The target is a YqaJ viral recombinase family protein from Halomonadaceae.

Target sequence: MGIILNHNVGYSPDSLVGINGLLEIKTKLPKFLIEVLLKGKIPEEHIPQCQGGLWVSEREWIDFVSFWPGMPLFIQRAYRDEVMIRTIADRVEAFHEEME

Starting nanobody, numbered sequentially along the chain: QVQLVESGGGSVQAGGSLRLSCVASGDTSSIVVMGWFRQAPGKEREGVAALILSVDLTYYADSVKGRFTVSLDNAKNTVYLQMNSLKPEDTALYYCAALDSRGGTITRPEDYAYWGQGTQVTVSA

In silico complex, binder last:
């Protein structure tokens, strides 16, 4: 998978989906996958990566897939959260200014 | 809203084949997975097959693997379940279901937002 460069950051999705989508697949050991299946939502630690990817790629949605062979598969589509994306963009700009 | 309409059920002798169809209509833009479930009398509804639309990835229950094939015709908004080498154990009411962007586990009926009314499949010995 190649790297998408935009907004002075790089992003490497597992796949581009059509014109508007991204795919991110996380293989999780059974213990962690069970936690995802029980909570029924994208884990909080992955949300910034999903929104950052949407910001850099300028795509509309990302399908987050979590699985392990022989276990049930979890999927959820996340759409752009423009508030979070603006926060990410502001933090990246502030970081780059400090590096100058 | 999404509407799902199944067709293609019927009676067949063991070893035979049937093809189920599920036509999706309405606002289908938020659908992420199309699934087939079945329920035999006195049993819980169980996942049979599923198609993840974004990656064209399929899931099959172990009991049907190698005999059933799920496929999509995008032009007709129709999902098919080709059922070959049918056994009496495959007798059930078959449902088409759609899992939307809210997500879930693809084998959990409770996570599917939209359901058809079902089509009966009967396989005689």
């Amino acid at each position: 998978m190649g790297i998408i460069l935009n907004h002075n950051v790089g992003y490497s999705p597992d796949s581009l989906v059509g014109i508007n989508g991204l795919l991110e697949i996380k293989t999780k050991l059974p213990k962690f996958l069970i936690e995802v299946l029980l909570k029924g939502k994208i884990p909080e630690e992955h949300i910034p990566q999903c929104q950052g990817g949407l910001w850099v790629s300028e795509r509309e949605w990302i399908d987050f897939v979590s699985f392990w062979p022989g276990m049930p598969l979890f999927i959820q589509r996340a759409y752009r959260d423009e508030v979070m994306i603006r926060t990410i963009a502001d933090r990246v700009e502030a970081f780059h200014e400090e590096m100058e | 809203q999404v509407q799902l309409v199944e067709s293609g059920g019927g009676s067949v002798q063991a070893g035979g084949s049937l093809r189920l169809s599920c036509v999706a209509s309405g606002d289908t833009s938020s659908i992420v997975v199309m699934g087939w479930f079945r329920q035999a009398p006195g049993k819980e509804r169980e996942g049979v097959a599923a198609l993840i639309l974004s990656v064209d990835l399929t899931y099959y229950a172990d009991s049907v693997k190698g005999r059933f094939t799920v496929s999509l015709d995008n032009a007709k908004n129709t999902v098919y379940l080709q059922m070959n080498s049918l056994k009496p154990e495959d007798t059930a009411l078959y449902y088409c279901a759609a899992l939307d962007s809210r997500g879930g586990t693809i084998t959990r009926p409770e996570d599917y937002a939209y359901w058809g009314q079902g089509t009966q499949v009967t396989v005689s010995a």

All structures and outcomes here are computed predictions, not measurements of binding.

## Trial 1: positions 52 and 105

Changing the binder's Ile52 to Asn in CDR2 and Thr105 to Asp in CDR3 is predicted to be deleterious. Ile52 packs on target Leu73, whereas Asn only grazes Asp63 and Ile75. Asp105 keeps target Leu37 but gives up Pro72, which binder Thr107 picks up, and binder Ser54 loses its hydrogen bond to target Asp63. That lost bond, or a charge beside a leucine, may explain the decline. The starting design remains the parent sequence, the best so far and the basis for the next trial.

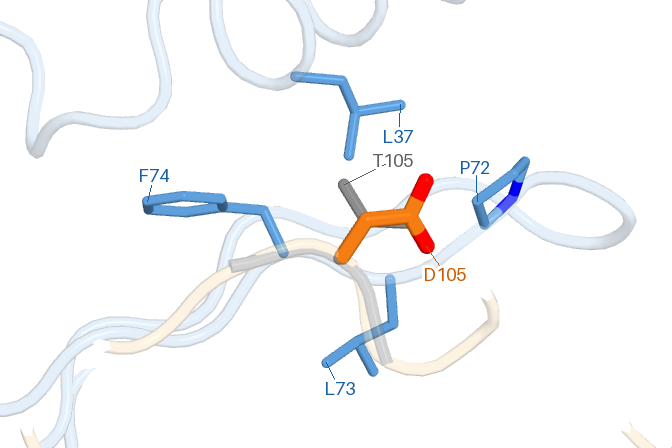
Thr105 to Asp near target Leu37 and Pro72, with the old side chain gray, the new one orange and target residues blue. Here and below, any dashes link polar atoms that lie close in one sampled model; only those that persist from model to model count as bonds in the text.

## Trial 2: positions 54 and 55

With Ser54 to Leu and Val55 to Met in CDR2, the binder is predicted to bind far worse, and no reliable complex emerges. In the parent sequence, Ser54 rests on target Val17 and Trp61 and hydrogen bonds to Asp63, while Val55 meets Leu23. Leucine has no hydroxyl for that bond, and both larger side chains may crowd the target strands.

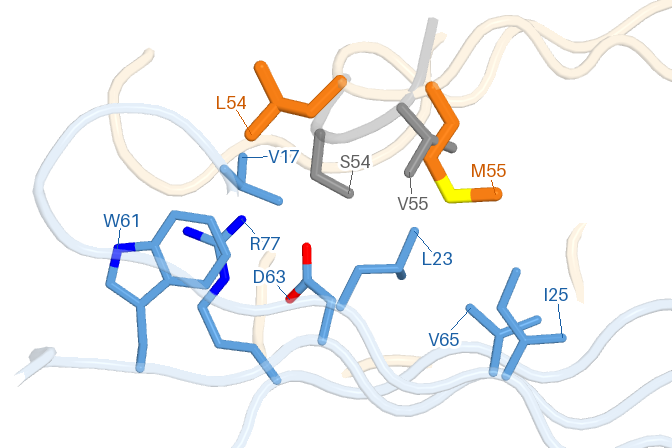
Ser54 to Leu and Val55 to Met near target Val17, Leu23 and Asp63.

## Trial 3: positions 101 and 105

Ser101 to His and Thr105 to Asn, both in CDR3, are together predicted to be beneficial and are carried forward. Like serine, His101 forms a backbone hydrogen bond with target Arg77 and lies against Arg77 and Tyr79, but its ring may cover them more fully. Asn105 retains target Leu37 and cedes Pro72 to binder Thr107. The same exchange occurs in trial 1, so it alone is unlikely to explain the gain.

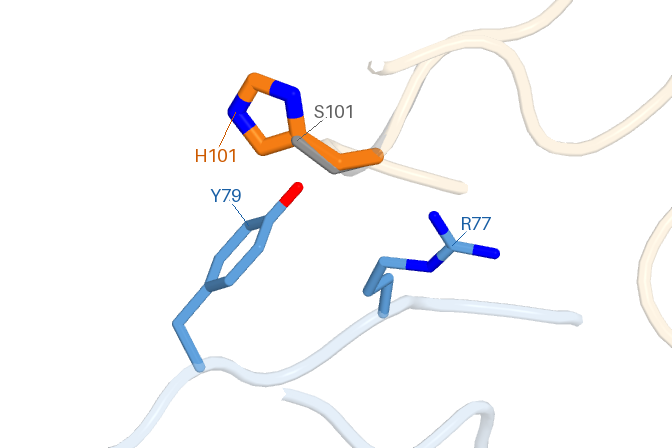
Ser101 to His beside target Arg77 and Tyr79.

## Trial 4: positions 32 and 105

The pairing of Val32 to Ile in CDR1 with Asn105 to Gly is predicted to be neutral, and the parent sequence stays. Ile32 adds target Gln76 to valine's contacts with Ile75 and Arg77, while Gly105 has only a faint contact with Leu37. Binder Arg108 gains a hydrogen bond to the Leu37 backbone, and Thr107 leaves target Pro72. These gains and losses may cancel.

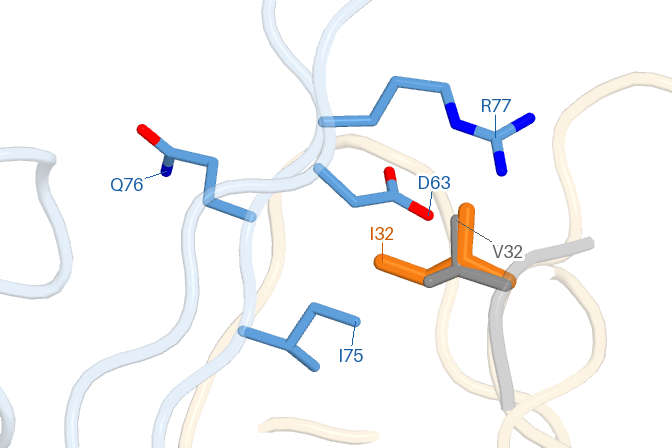
Val32 to Ile beside target Ile75, Gln76 and Arg77.

## Trial 5: positions 31 and 52

A variant with Ile31 to Leu in CDR1 and Ile52 to Gly comes out ahead in the prediction and becomes the parent sequence. Leu31 brushes target Arg77, where isoleucine has no stable contact, and Gly52 gives up the packing on Leu73. The gains lie nearby: binder Ser29 forms a backbone hydrogen bond to target Arg77, Val55 reaches Val65 and Leu57 reaches Phe67, although Ser54 loses Trp61. Removing bulk may let CDR2 settle onto the hydrophobic strands, but neither change is tested alone.

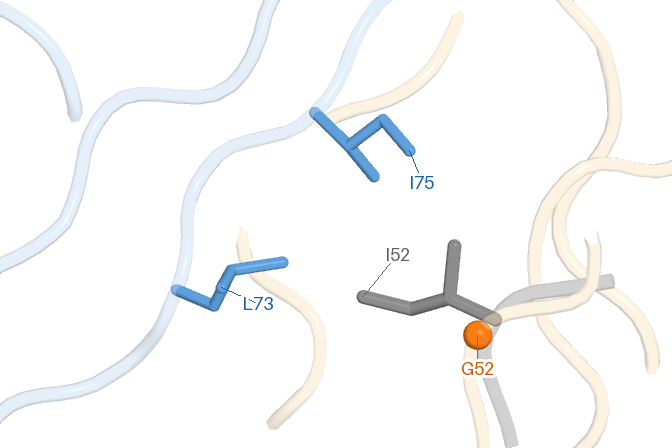
Ile52 to Gly near target Leu73 and Ile75.

## Trial 6: positions 54 and 57

Ser54 to Gly with Leu57 to His, both in CDR2, is expected to hurt considerably. Glycine loses the hydrogen bond to target Asp63 and most of the contact with Val17. His57 still meets target Phe67 and Leu73, but its polar ring probably suits them less than leucine does. A new contact between binder Asn105 and target Pro72 does not compensate.

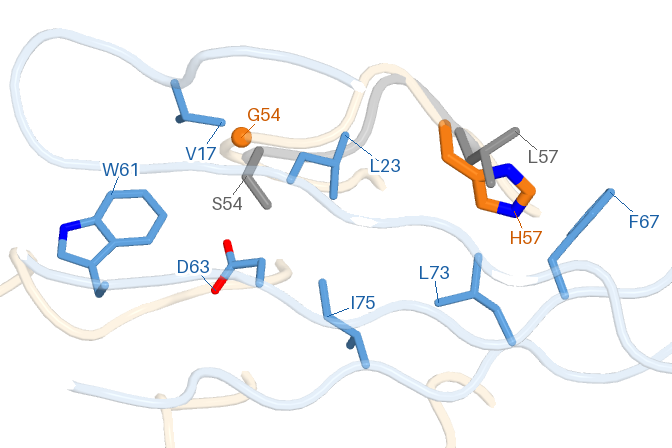
Ser54 to Gly and Leu57 to His near target Val17, Asp63, Phe67 and Leu73.

## Trial 7: positions 101 and 104

Changing His101 to Phe and Gly104 to Pro in CDR3 puts the design far behind in the prediction, with no dependable binding arrangement. In the parent sequence, these residues make backbone hydrogen bonds with target Arg77 and Ile75, respectively. Proline lacks an amide hydrogen and restricts the backbone, so it could disrupt this strand-like pairing. The effect of Phe101 cannot be separated.

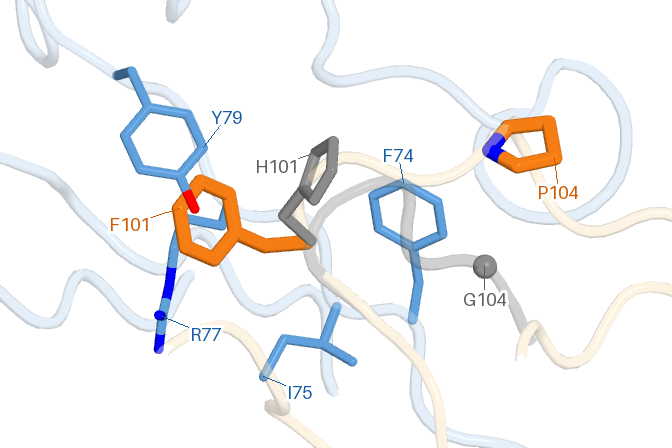
His101 to Phe and Gly104 to Pro, laid onto the parent's pose near target Ile75, Arg77 and Tyr79.

## Trial 8: positions 33 and 104

Val33 to Leu in CDR1 and Gly104 to Asn are predicted to be strongly deleterious, leaving the binder's placement uncertain. Val33 only skims target Ile75, the residue whose backbone pairs with Gly104. Added bulk at either position could keep the two chains from approaching closely.

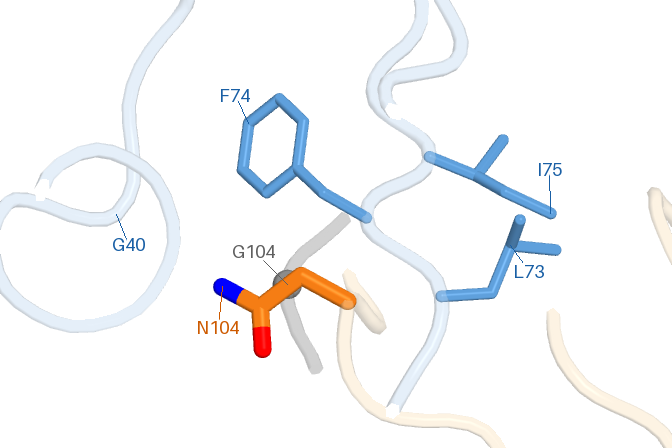
Gly104 to Asn near target Gly40, Phe74 and Ile75.

## Trial 9: positions 103 and 104

The binder is predicted to bind much worse with Gly103 to Asn and Gly104 to Ser, and no credible complex is found. Gly103 makes only slight contact with target Ile75 and Gln76, next to the backbone bond from Gly104 to Ile75. Glycine allows backbone angles that other residues disfavor, and CDR3 may need that freedom here.

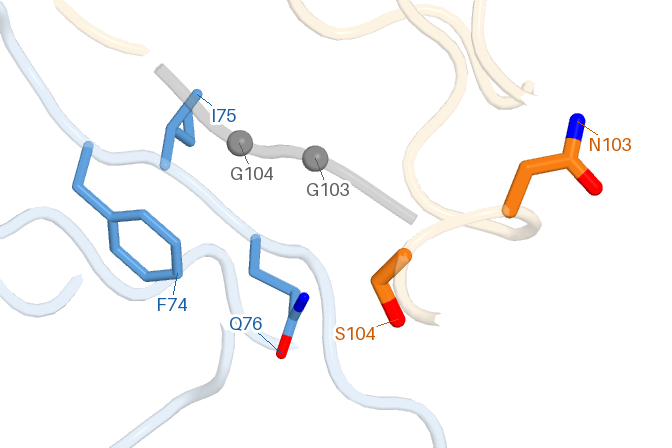
Gly103 to Asn and Gly104 to Ser, laid onto the parent's pose near target Phe74, Ile75 and Gln76.

## Trial 10: positions 29 and 104

For Ser29 to Tyr in CDR1 with Gly104 to Phe, the prediction is far worse and the docking unresolved. The parent residues form backbone hydrogen bonds with target Arg77 and Ile75, respectively. Aromatic residues can in principle make the same bonds, so the difficulty is more likely to be room for the rings or a change in loop shape.

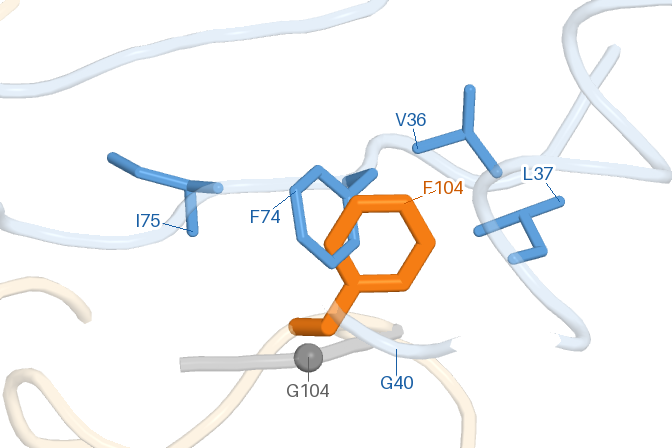
Gly104 to Phe, laid onto the parent's pose near target Leu37, Gly40, Phe74 and Ile75.

## Trial 11: positions 106 and 107

Ile106 to Val and Thr107 to Gly in CDR3 are expected to help, and both join the parent sequence. Val106 preserves the packing and backbone hydrogen bond with target Leu73 and adds Pro72, which position 107 now barely reaches. Binder Tyr59 in CDR2 also comes to rest on target Met71 and Pro72. The smaller side chains may together let this target loop sit closer to the binder.

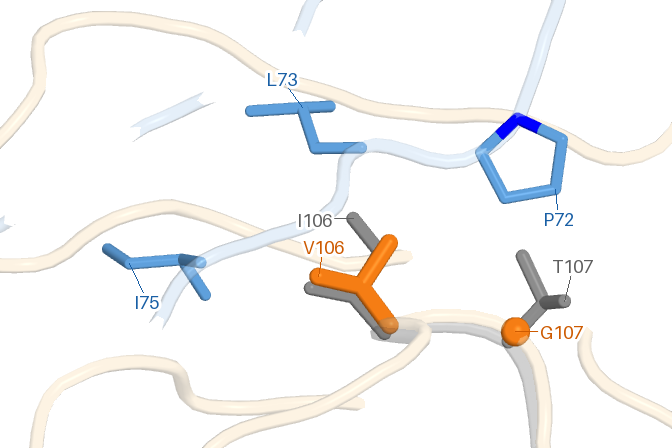
Ile106 to Val and Thr107 to Gly beside target Pro72 and Leu73.

## Trial 12: positions 59 and 104

Combining Tyr59 to Gln with Gly104 to Met is predicted to be highly deleterious. Gln59 trades the ring's packing on target Met71 and Pro72 for a hydrogen bond to the Met71 backbone and contact with Leu73. Met104 keeps the backbone bond with target Ile75 and adds Gly40 and Phe74, but binder Val106 loses Pro72. Poorer coverage of the target loop or strain at position 104 may outweigh the new contacts.

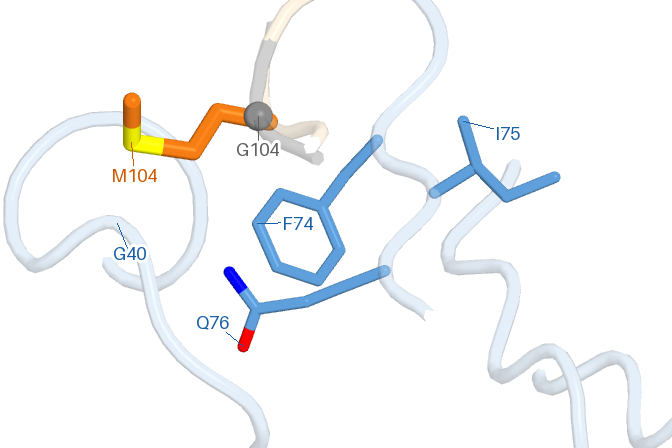
Gly104 to Met near target Gly40, Phe74 and Ile75.

## Trial 13: positions 54 and 104

Ser54 to Asp and Gly104 to Ala come out far behind in the prediction, without a trustworthy pose. Aspartate replaces the hydroxyl that bonds to target Asp63 with a like charge, which would be expected to repel it. Alanine adds only a methyl group at the pairing with target Ile75, and whether that alone is too much remains unclear.

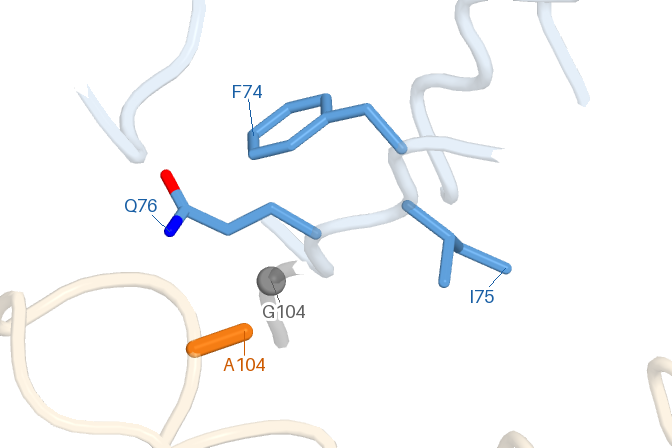
Gly104 to Ala, laid onto the parent's pose near target Phe74, Ile75 and Gln76.

## Trial 14: positions 57 and 104

With Leu57 to Phe and Gly104 to Arg, predicted binding is much worse and the interface cannot be modelled with confidence. Phenylalanine is hydrophobic but may not fit leucine's place against target Phe67 and Leu73. Arginine brings bulk and charge to the close backbone contact with target Ile75.

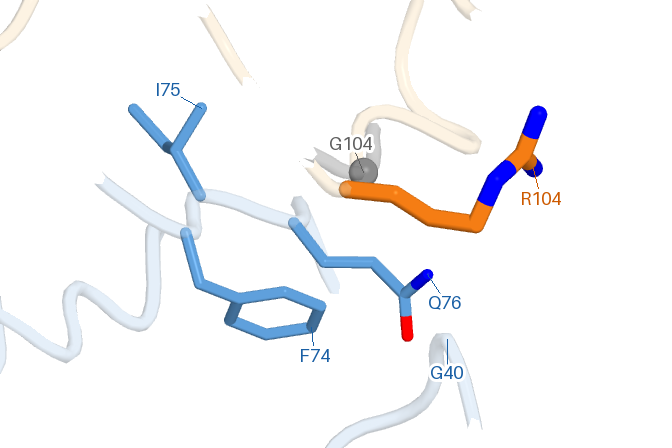
Gly104 to Arg near target Gly40, Phe74 and Ile75.

## Trial 15: positions 57 and 99

Changing Leu57 to Ser and Leu99 to Ser is expected to hurt greatly, and the binder finds no well-defined position. Serine is probably too small and polar to replace Leu57 against target Phe67 and Leu73. Leu99 hardly contacts target Ile75, so any cost there may come from the shape of CDR3.

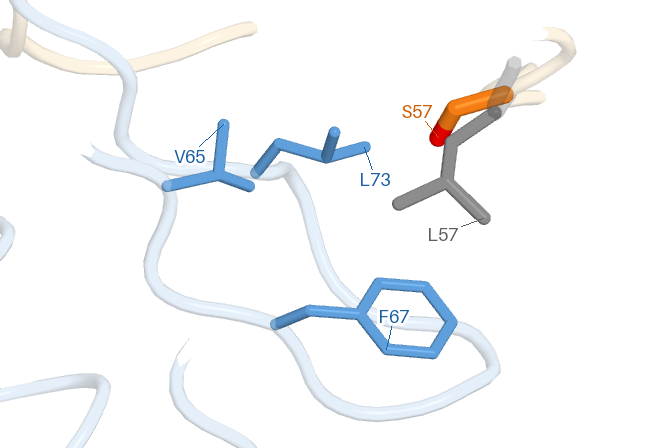
Leu57 to Ser, laid onto the parent's pose near target Val65, Phe67 and Leu73.

## Trial 16: positions 31 and 54

Leu31 to Tyr with Ser54 to Gly is predicted to bind far worse. Tyr31, like leucine, only brushes target Arg77. Gly54 again loses the bond to target Asp63 and firm contact with Val17, and binder Val55 slips off Val65, though Val33 gains packing on Ile75. Together with trial 6, this suggests that the serine helps anchor CDR2.

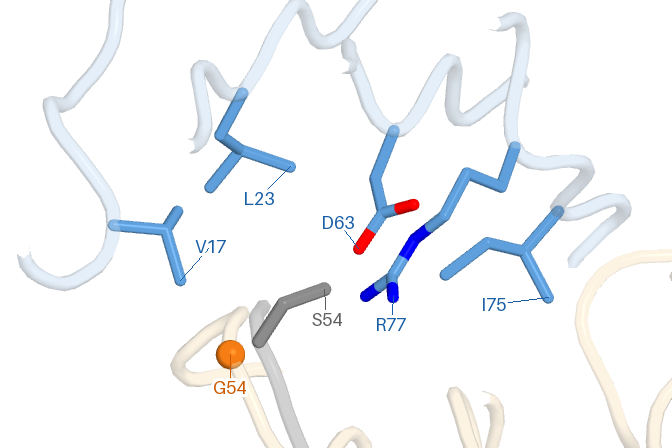
Ser54 to Gly near target Val17, Leu23 and Asp63.

## Trial 17: positions 29 and 102

The prediction for Ser29 to Met and Arg102 to Tyr is strongly deleterious, with no convincing complex. Binder Ser29 and Arg102 form backbone hydrogen bonds to target Arg77 and Gln76, respectively. Because these bonds use the main chain, the contacts do not readily explain the loss.

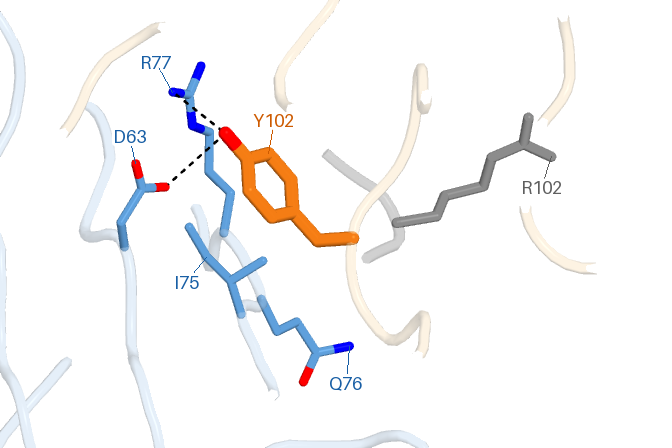
Arg102 to Tyr near target Ile75, Gln76 and Arg77.

## Trial 18: positions 101 and 107

His101 to Trp and Gly107 to Ile are predicted to be neutral, so neither is kept. Trp101 preserves the backbone bond with target Arg77 and the packing on Arg77 and Tyr79, while Ile107 firms up the contact with Pro72. Position 101 appears to have room for a large ring, which makes Pro104 the likelier cause of the loss in trial 7.

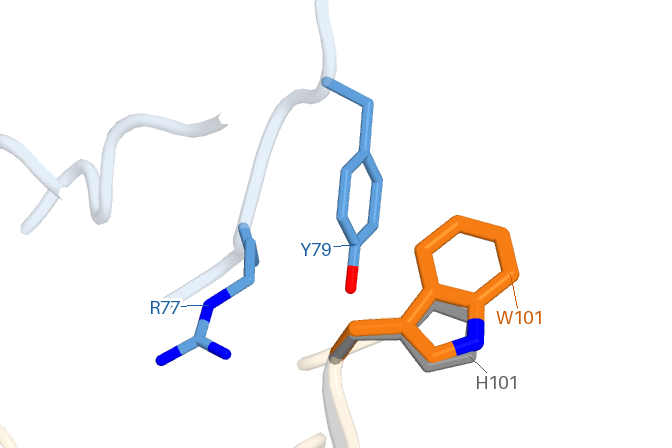
His101 to Trp beside target Arg77 and Tyr79.

## Trial 19: positions 57 and 101

A binder carrying Leu57 to Val and His101 to Ser comes out far behind in the prediction. The shorter Val57 holds target Leu73 but loses Phe67, while Ser101 keeps histidine's contacts. Binder Ser54 loses target Val17 and Asp63, and Ser29 loses its bond to Arg77. New packing of binder Val33 on target Ile75 and Val55 on Asp63 suggests a shifted, less favorable fit.

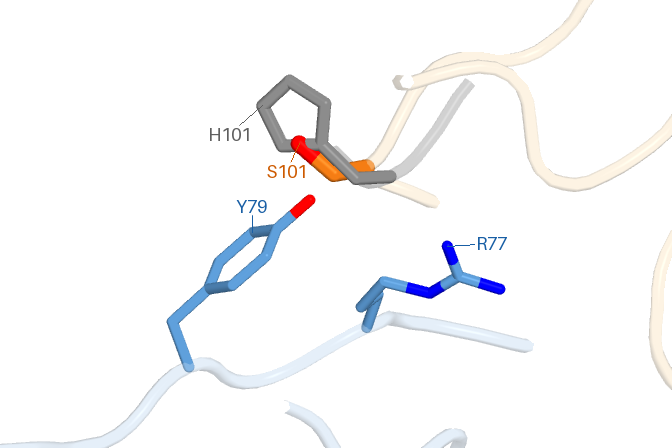
His101 to Ser beside target Arg77 and Tyr79.

## The final design and the target's preferences

The best design comes from trial 11 and is predicted to bind far better than the start, with a confidently modelled interface. It carries Ile31 to Leu, Ile52 to Gly, Ser101 to His, Thr105 to Asn, Ile106 to Val and Thr107 to Gly.

Final sequence: QVQLVESGGGSVQAGGSLRLSCVASGDTSSLVVMGWFRQAPGKEREGVAALGLSVDLTYYADSVKGRFTVSLDNAKNTVYLQMNSLKPEDTALYYCAALDHRGGNVGRPEDYAYWGQGTQVTVSA

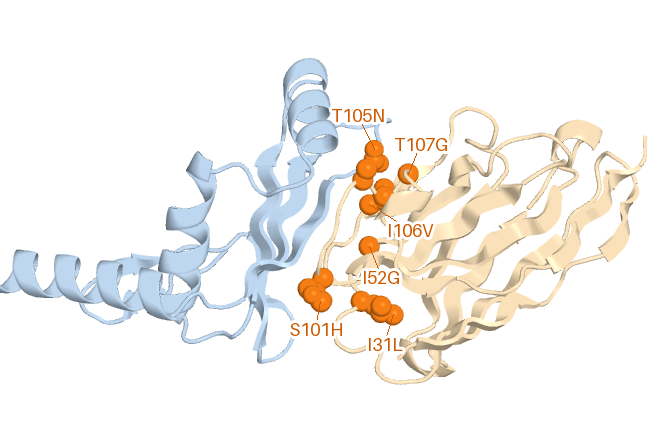
The final complex, with the target pale blue, the binder pale orange and side chains that differ from the start as orange spheres.

The predictions favor a CDR3 whose backbone pairs with the target strand, with binder positions 101, 104 and 106 bonding to target Arg77, Ile75 and Leu73. Histidine or tryptophan suits position 101, and a branched hydrophobic residue suits 106. Binder Arg102 and Asn105 add contacts with target Gln76 and Leu37, while Ser29 and Val32 support the pairing around Arg77.

In CDR2, the predictions favor the hydroxyl of Ser54 at target Asp63, surrounded by hydrophobic packing. Binder Val55 covers target Leu23, Ile25 and Val65, Leu57 covers Phe67 and Leu73, and Tyr59 covers Met71 and Pro72. Smaller residues at binder positions 52, 106 and 107 accompany the predicted gains and may make room for this packing.

The changes to avoid are chiefly replacements of binder Gly104, Ser54 and Leu57, followed by large residues at position 29. Every such variant is predicted to bind far worse, although each carries a second change, so the case rests on repetition rather than on isolated tests.